Biochemist: The target is a toxin-antitoxin system antitoxin component (TIGR02293 family) from Rhizobiaceae, possibly one domain of it: MNVRKGTPPVISEAQIMTKAAVIAADRLGLDTATFATTIGVSETRIVEMTRLEDLLRKGTPPFERALLLIRLFRTLKHAGDEITARKWLHEQNDAMGCRPIEMVTEPDNLGKLIRHLEDEAMAREPGCMDGVQ

The starting antibody Fv, numbered sequentially along each chain, is: VH: EVQLQESGPSLVKPSQTLSLTCSVTGDSNNKDSWSWIRKFPGNKLEYMGYIKSNGDTYYHPSLKSRISITRDTSKNQYYLQLNSVTTEDTATYYCAREGLEYWGQGTSVTVSS VL: DIVLTQSPATLSVTPGDSVSLSCRASQSIIFFLHWYQQKSHESPRLLIKYTDDLLSGIPSRFSGSGSGTDFTLSINSVETEDFGMYFCQQDAIPSITFGGGTKLEIK

Folding the sequences together gives this model.
């Protein structure tokens, strides 16, 4: 029985969310420092999360940023294969003027990146990701 | 080319201990953990637990009082013990590599008087 | 534990039909849903990991979709070697569980 004072289902959700965020970061090729910056926690916290010894809490900024990261992972995988998506994320994109991974570590840019990718899934929208300032 | 083979008795009496061996052959560069799963009559699958290369174990809570998973890394063998068996433990038993991508062929165990 | 409910229990089709098998979780498992095939007298074979990751060597007529609590395995143009049992499995929490299975059989 997952028991925290008065909220057993919340503990299960926190474990699942934390595990999903860790897997998404790994599959996207984020190192510990980048993952920590992306969701706004210390690198020590990332290590504890990988062991499920510290959990993301619903309603906190790290939890919300982790949701965006998981969504990015699923969106990139849906748009192509995982290998291509990971390579695209880490390589210089001349149209954007940066590596897309540099947008991931800034929360406002992460949201914009996801919305751009989801719009590109529409028919006849060819092209590179728009760089934002 | 990793291959897994389960072995052990096909018939065990109630209240006895069921002991099974998983022998792993081929490339041994995978070192994380090894799982035991069983399939009951009627096609129900139950995850039983795992052992990691460092010796750490996980047991499904429903079996925790009766199960033991151990290993001999020098022989590349992994062992399941299930104590105090009943007819409800009649099943096909599988070992699998973590991630459940590679499974042994399974060994059928009947618990009967 | 997280209960996985598969439907239908049995699906009778002719080769060439396209089918969808359902798996529903008792709580959100995000994408931690995996699909297995098991033919008579064989061990389970992993087809799809993490909802929609088709494993190497699995025919492209197999695909997965879904998220949260509702997941689907689709087979486009069933072939005779596809008949057998199909199981979903979750590993969102350490208490790994399997669905009850769907039997895909020839009509």
């Amino acid at each position: 029985m997952n028991v925290r004072k008065g909220t057993p289902p919340v503990i299960s959700e926190a474990q699942i969310m934390t595990k999903a965020a860790v897997i998404a970061a790994d599959r996207l090729g984020l190192d510990t420092a980048t993952f920590a910056t992306t969701i706004g926690v210390s690198e020590t916290r990332i290590v504890e999360m990988t062991r499920l010894e510290d959990l993301l809490r619903k309603g906190t900024p790290p939890f919300e940023r982790a949701l965006l990261l998981i969504r990015l992972f699923r969106t990139l995988k849906h748009a192509g294969d995982e290998i291509t998506a990971r390579k695209w994320l880490h390589e210089q994109n001349d149209a954007m003027g940066c590596r897309p991974i540099e947008m991931v570590t800034e929360p406002d840019n992460l949201g914009k990146l996801i919305r751009h990718l989801e719009d590109e899934a529409m028919a006849r929208e060819p092209g590179c990701m728009d760089g934002v300032q | 080319e990793v291959q897994l083979q389960e072995s052990g008795p096909s018939l065990v009496k109630p209240s006895q201990t069921l002991s099974l061996t998983c022998s792993v052959t081929g490339d041994s560069n995978n070192k994380d953990s090894w799982s035991w799963i069983r399939k009951f009559p009627g096609n129900k699958l139950e995850y039983m637990g795992y052992i990691k290369s460092n010796g750490d174990t996980y047991y499904h809570p429903s079996l925790k009082s009766r199960i033991s998973i151990t290993r001999d890394t020098s022989k590349n063998q992994y062992y399941l013990q299930l104590n105090s068996v009943t007819t409800e433990d009649t099943a096909t038993y599988y070992c699998a590599r973590e991630g459940l991508e590679y499974w042994g062929q399974g060994t059928s165990v009947t618990v009967s008087s | 534990d997280i209960v996985l409910t598969q439907s239908p229990a049995t699906l009778s089709v002719t080769p060439g039909d396209s089918v969808s098998l359902s798996c529903r979780a008792s709580q959100s498992i995000i994408f931690f849903l995996h699909w297995y095939q098991q033919k008579s007298h064989e061990s389970p074979r992993l087809l799809i990991k993490y909802t929609d990751d088709l494993l190497s060597g699995i025919p492209s007529r197999f695909s997965g979709s879904g998220s949260g609590t509702d997941f689907t395995l689709s087979i486009n143009s069933v072939e005779t070697e596809d008949f057998g049992m199909y199981f979903c499995q979750q590993d969102a929490i350490p208490s790994i569980t399997f669905g009850g299975g769907t039997k895909l059989e020839i009509k």

Structural biologist: Every structure and outcome here is a computed prediction, not a laboratory measurement.

Biochemist: What does light Q27G do, in CDR-L1?

Structural biologist: Predicted affinity falls. Light Q27 hydrogen bonds to target S12, and glycine has no side chain to offer. The mutant cannot be placed reliably, so its contacts are uncertain. The starting design remains the current lead.

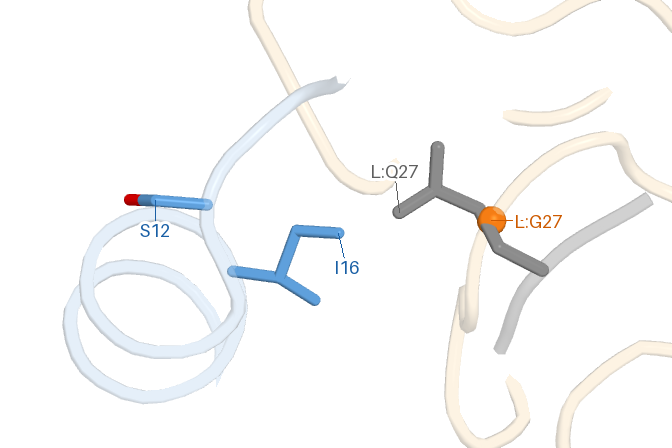
Light Q27G near target S12 and I16, with the old side chain gray, the new one orange and target residues blue. The close-ups each come from a single predicted structure, whose polar contacts are dashed; the description keeps to bonds found in a majority of the models.

Biochemist: And light D53E, in CDR-L2?

Structural biologist: It is predicted to bind far better and becomes the current lead. Aspartate lies against target K77 and forms a salt bridge with it. Glutamate keeps that and adds a bridge to target R27, probably because it reaches one carbon farther. The gain comes although target E82, also negative, stays close and light Q27 loses its hydrogen bond.

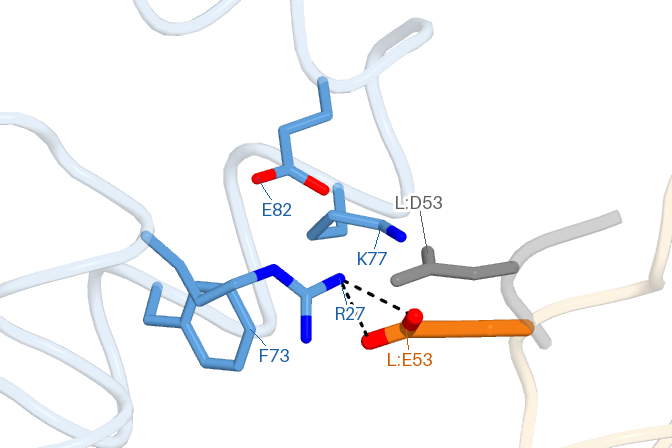
Light D53E with target R27, F73, K77 and E82.

Biochemist: On that background, what about light D91K in CDR-L3?

Structural biologist: Computed binding goes down sharply. Light D91 makes a backbone hydrogen bond with target K19. There is no dependable model of the mutant's contacts, but placing a positive charge near another lysine is a plausible cause.

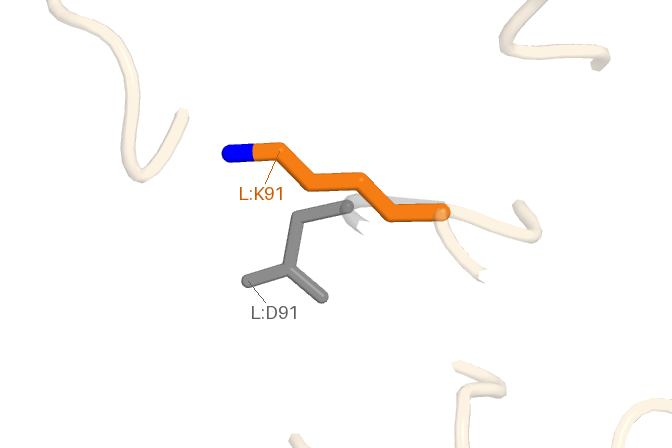
Light D91K, with no target residue close enough to be drawn.

Biochemist: How does light D52L fare, in CDR-L2?

Structural biologist: It is predicted to be very damaging. Light D52 forms a salt bridge with target R74, which uncharged leucine cannot do. Losing that pairing is the likely cost, though the mutant's placement is uncertain.

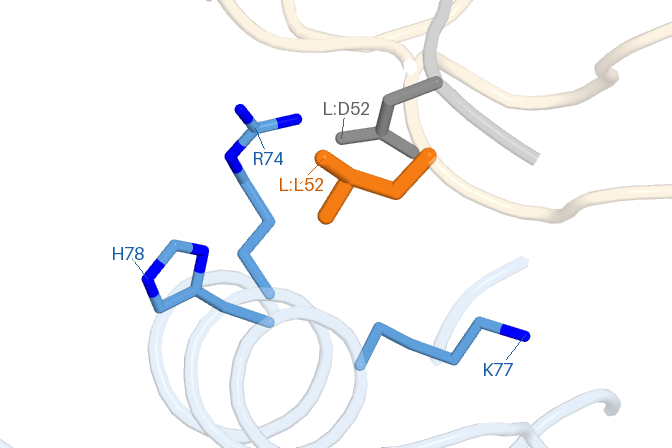
Light D52L with target R74, K77 and H78.

Biochemist: What happens with light D91E?

Structural biologist: Predicted affinity falls steeply. The backbone hydrogen bond with target K19 survives, as does the negative charge, so the contacts don't explain it. Perhaps the extra length that helps at light 53 fits poorly here.

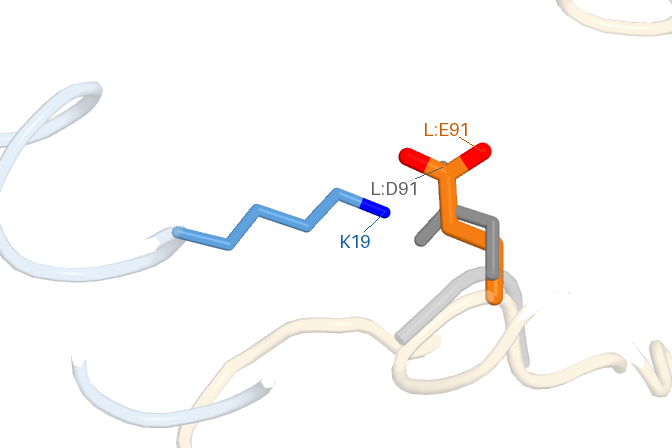
Light D91E with target K19.

Biochemist: And light Q27I?

Structural biologist: This mutant is predicted to bind better and takes over as the current lead, keeping light D53E. Glutamine, no longer bonded to target S12, only grazes target I16, and so does isoleucine. A nonpolar side chain may suit that neighbor, but the contacts show no clear cause.

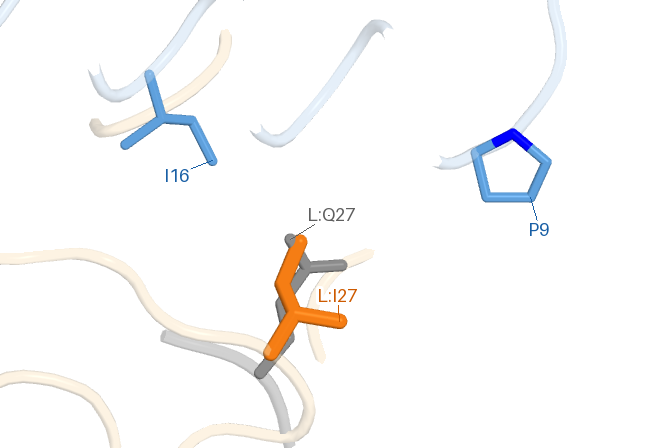
Light Q27I with target P9 and I16.

Biochemist: What does light D91T give?

Structural biologist: Computed binding goes down, so the aspartate stays. Threonine retains the backbone hydrogen bond with target K19, so that bond alone isn't enough. The missing negative charge may matter beside the lysine.

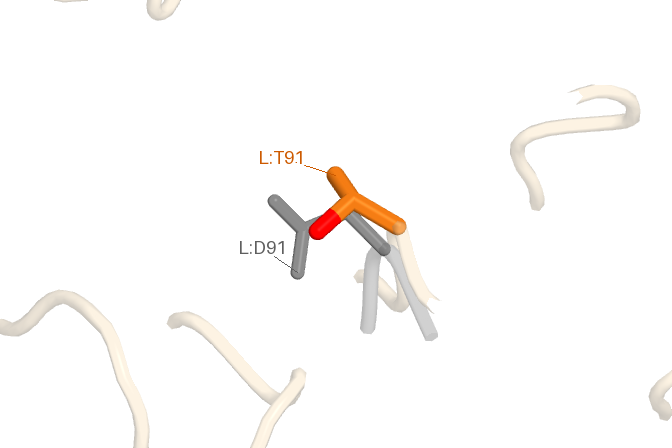
Light D91T, with no target residue near enough to be shown.

Biochemist: What about light F32L, in CDR-L1?

Structural biologist: It is predicted to be advantageous, and joins light Q27I/D53E in the current lead. Phenylalanine rests against target I16, K19, A20 and I23, while leucine keeps only K19 and A20. However, light Y50 now packs against target I23 and R27, so the smaller side chain may let its neighbor settle in.

There are apparent costs. Light D52 loses a hydrogen bond to target H78, light E53 loses its packing and salt bridge with target K77, and light K49 comes near the similarly charged target R27.

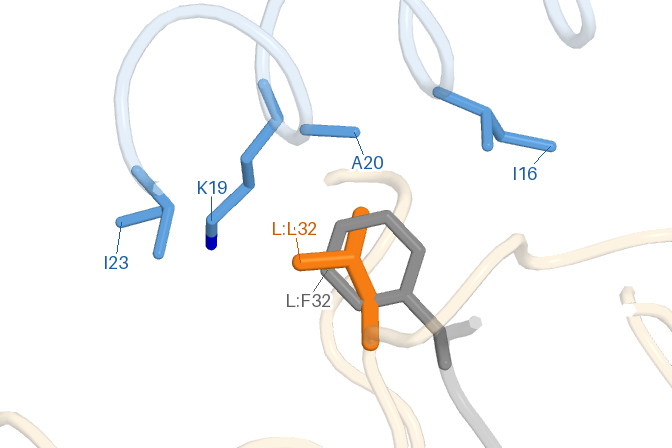
Light F32L with target I16, K19, A20 and I23.

Biochemist: How does light D91T behave on this new background?

Structural biologist: Again it is predicted to bind worse. Here aspartate has both a backbone hydrogen bond and a salt bridge with target K19, and threonine keeps only the former. Light Y50 gains a backbone hydrogen bond with target K77, and light I93 trades target Q15 for I11, but these evidently don't compensate. Together, the variants suggest light 91 needs both aspartate's charge and its short length.

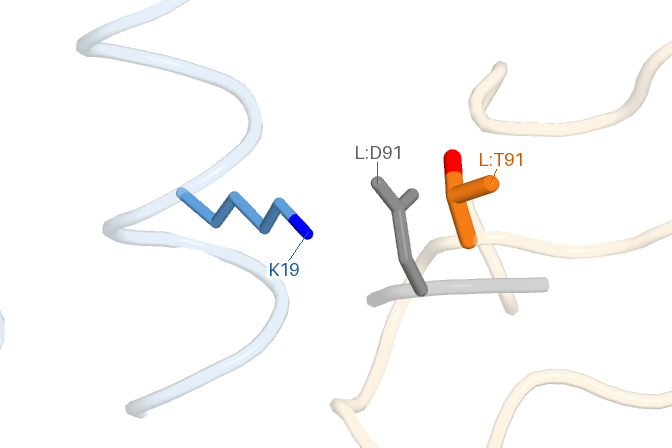
Light D91T with target K19.

Biochemist: And next door, light A92H?

Structural biologist: Predicted affinity falls a long way. Alanine sits against target I16. Histidine keeps that contact, reaches target S12 and hydrogen bonds to target Q15. Light L32 also gains target I16, and light E53 regains its bridge to target K77. But light I93 loses its hold on target Q15 and I16, which suggests the bulky ring displaces a more useful neighbor.

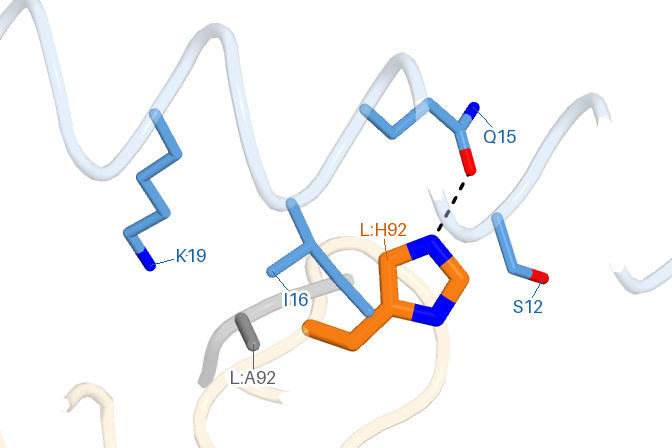
Light A92H with target S12, Q15, I16 and K19.

Biochemist: What does light I93V do?

Structural biologist: It is predicted to be tolerated, with binding about level, and the current lead stands. Isoleucine touches target S12, Q15 and I16, whereas the shorter valine touches only I16. That hydrophobic contact is probably the one that counts.

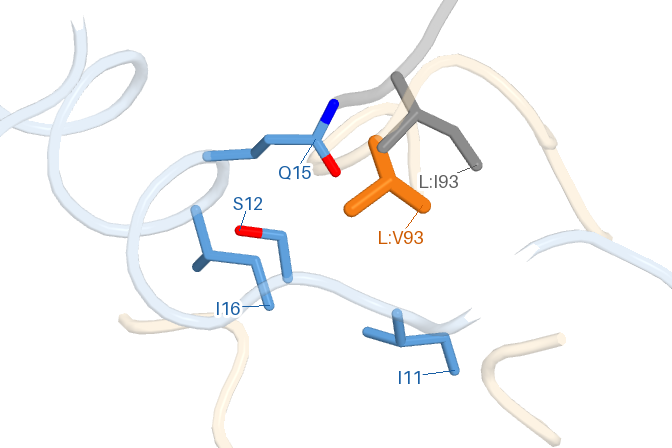
Light I93V with target I11, S12, Q15 and I16.

Biochemist: How about light I27L?

Structural biologist: Computed binding is essentially unchanged, so isoleucine stays. In the current lead it packs against target P8 and I16, while leucine merely brushes I16. Exact packing seems to matter little here.

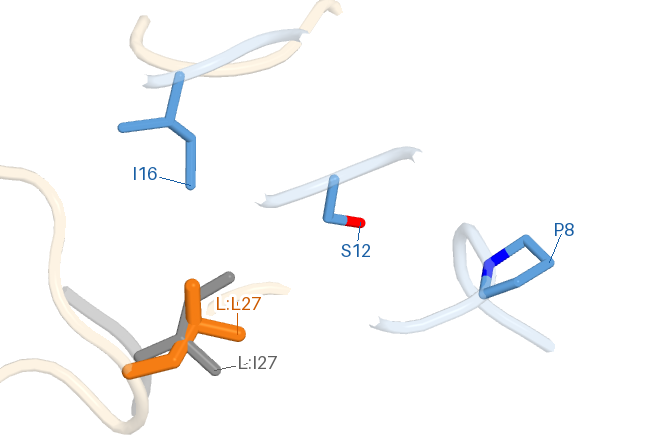
Light I27L with target P8, S12 and I16.

Biochemist: What comes of light I30D, in CDR-L1?

Structural biologist: It is predicted to be damaging. Isoleucine covers a hydrophobic patch formed by target I16, M17 and A20. Aspartate gives that up for a salt bridge with target R74, apparently a poor exchange.

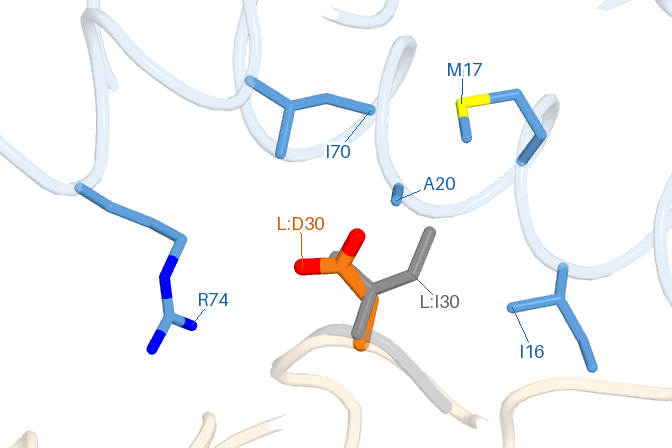
Light I30D with target I16, M17, A20, I70 and R74.

Biochemist: And light I30L?

Structural biologist: Predicted affinity holds about steady, and the current lead is kept. Leucine covers target I16, M17 and A20 just as isoleucine does. Set beside the aspartate, this suggests hydrophobic coverage matters more than where the side chain branches.

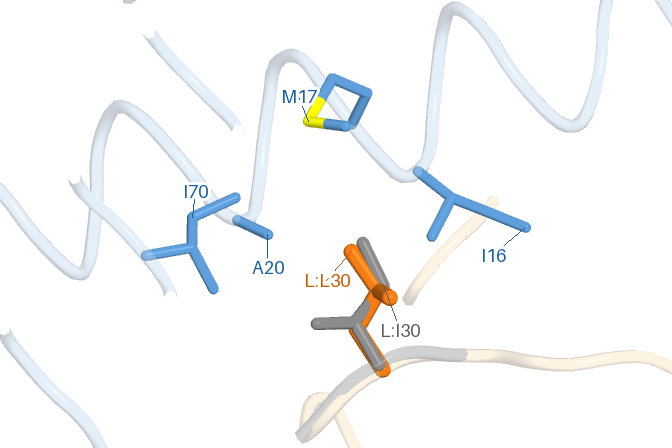
Light I30L with target I16, M17, A20 and I70.

Biochemist: What about light I29Q, in the same loop?

Structural biologist: The mutant is predicted to bind worse. Both side chains make only glancing contact with target I16, yet the antibody shifts on the target. Light I93 loses its packing on target Q15 and I16, gaining a backbone hydrogen bond with Q15. Light L32 picks up target I16, and light E53 bridges to target K77. The isoleucine may work indirectly, by supporting the shape of CDR-L1.

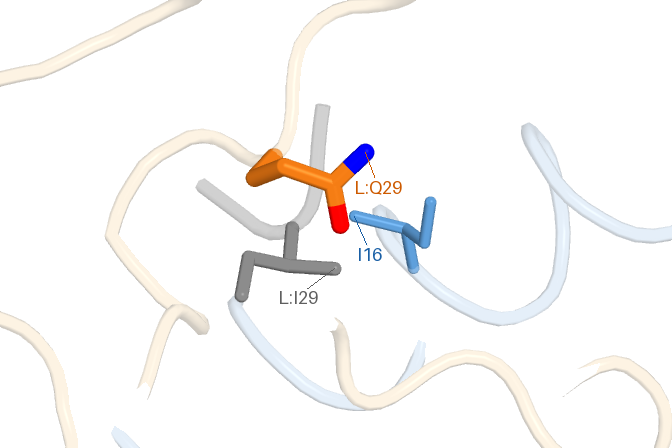
Light I29Q with target I16.

Biochemist: Which design comes out best overall?

Structural biologist: Light Q27I/F32L/D53E, with the heavy chain unchanged. It is predicted to bind far better than the start, and its interface is modelled with confidence. Its sequence is: VH: EVQLQESGPSLVKPSQTLSLTCSVTGDSNNKDSWSWIRKFPGNKLEYMGYIKSNGDTYYHPSLKSRISITRDTSKNQYYLQLNSVTTEDTATYYCAREGLEYWGQGTSVTVSS VL: DIVLTQSPATLSVTPGDSVSLSCRASISIIFLLHWYQQKSHESPRLLIKYTDELLSGIPSRFSGSGSGTDFTLSINSVETEDFGMYFCQQDAIPSITFGGGTKLEIK

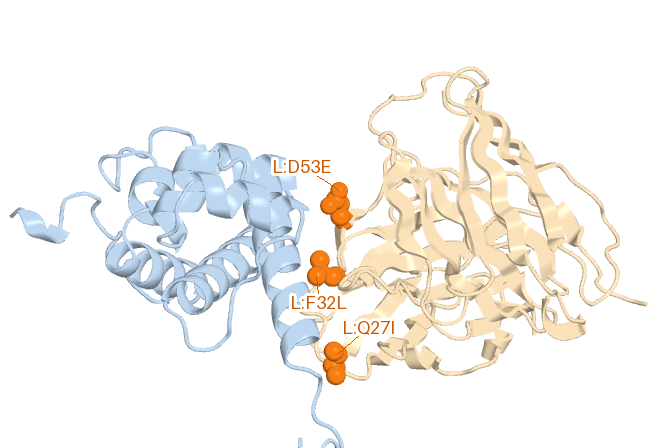
The whole final complex, with the target pale blue, the binder pale orange and side chains that differ from the start as orange spheres.

Biochemist: So what does this target want from a binder?

Structural biologist: The predictions favor nonpolar side chains on a largely helical surface and acidic ones at the nearby positive charges, all supplied by the light chain.

Target I16, M17 and A20 take isoleucine or leucine at light 30. Target I16 also meets a small alanine at light 92, isoleucine or valine at light 93, and light 27, where isoleucine and leucine do similarly well. Leucine is preferred to phenylalanine at light 32. Light F31, never varied, packs against target A20, I23, I70, F73 and R74, and light Y50, also untested, against target I23 and R27.

Among the acids, the predictions favor aspartate at light 91 for target K19, aspartate at light 52 for target R74 and K77, and the longer glutamate at light 53 for target R27.

They argue against replacing light D91, even with glutamate, or removing the charge at light 52. They also disfavor glycine at light 27, a bulky histidine at light 92, and swapping the isoleucines at light 29 and 30 for polar residues, even when a new hydrogen bond or salt bridge appears.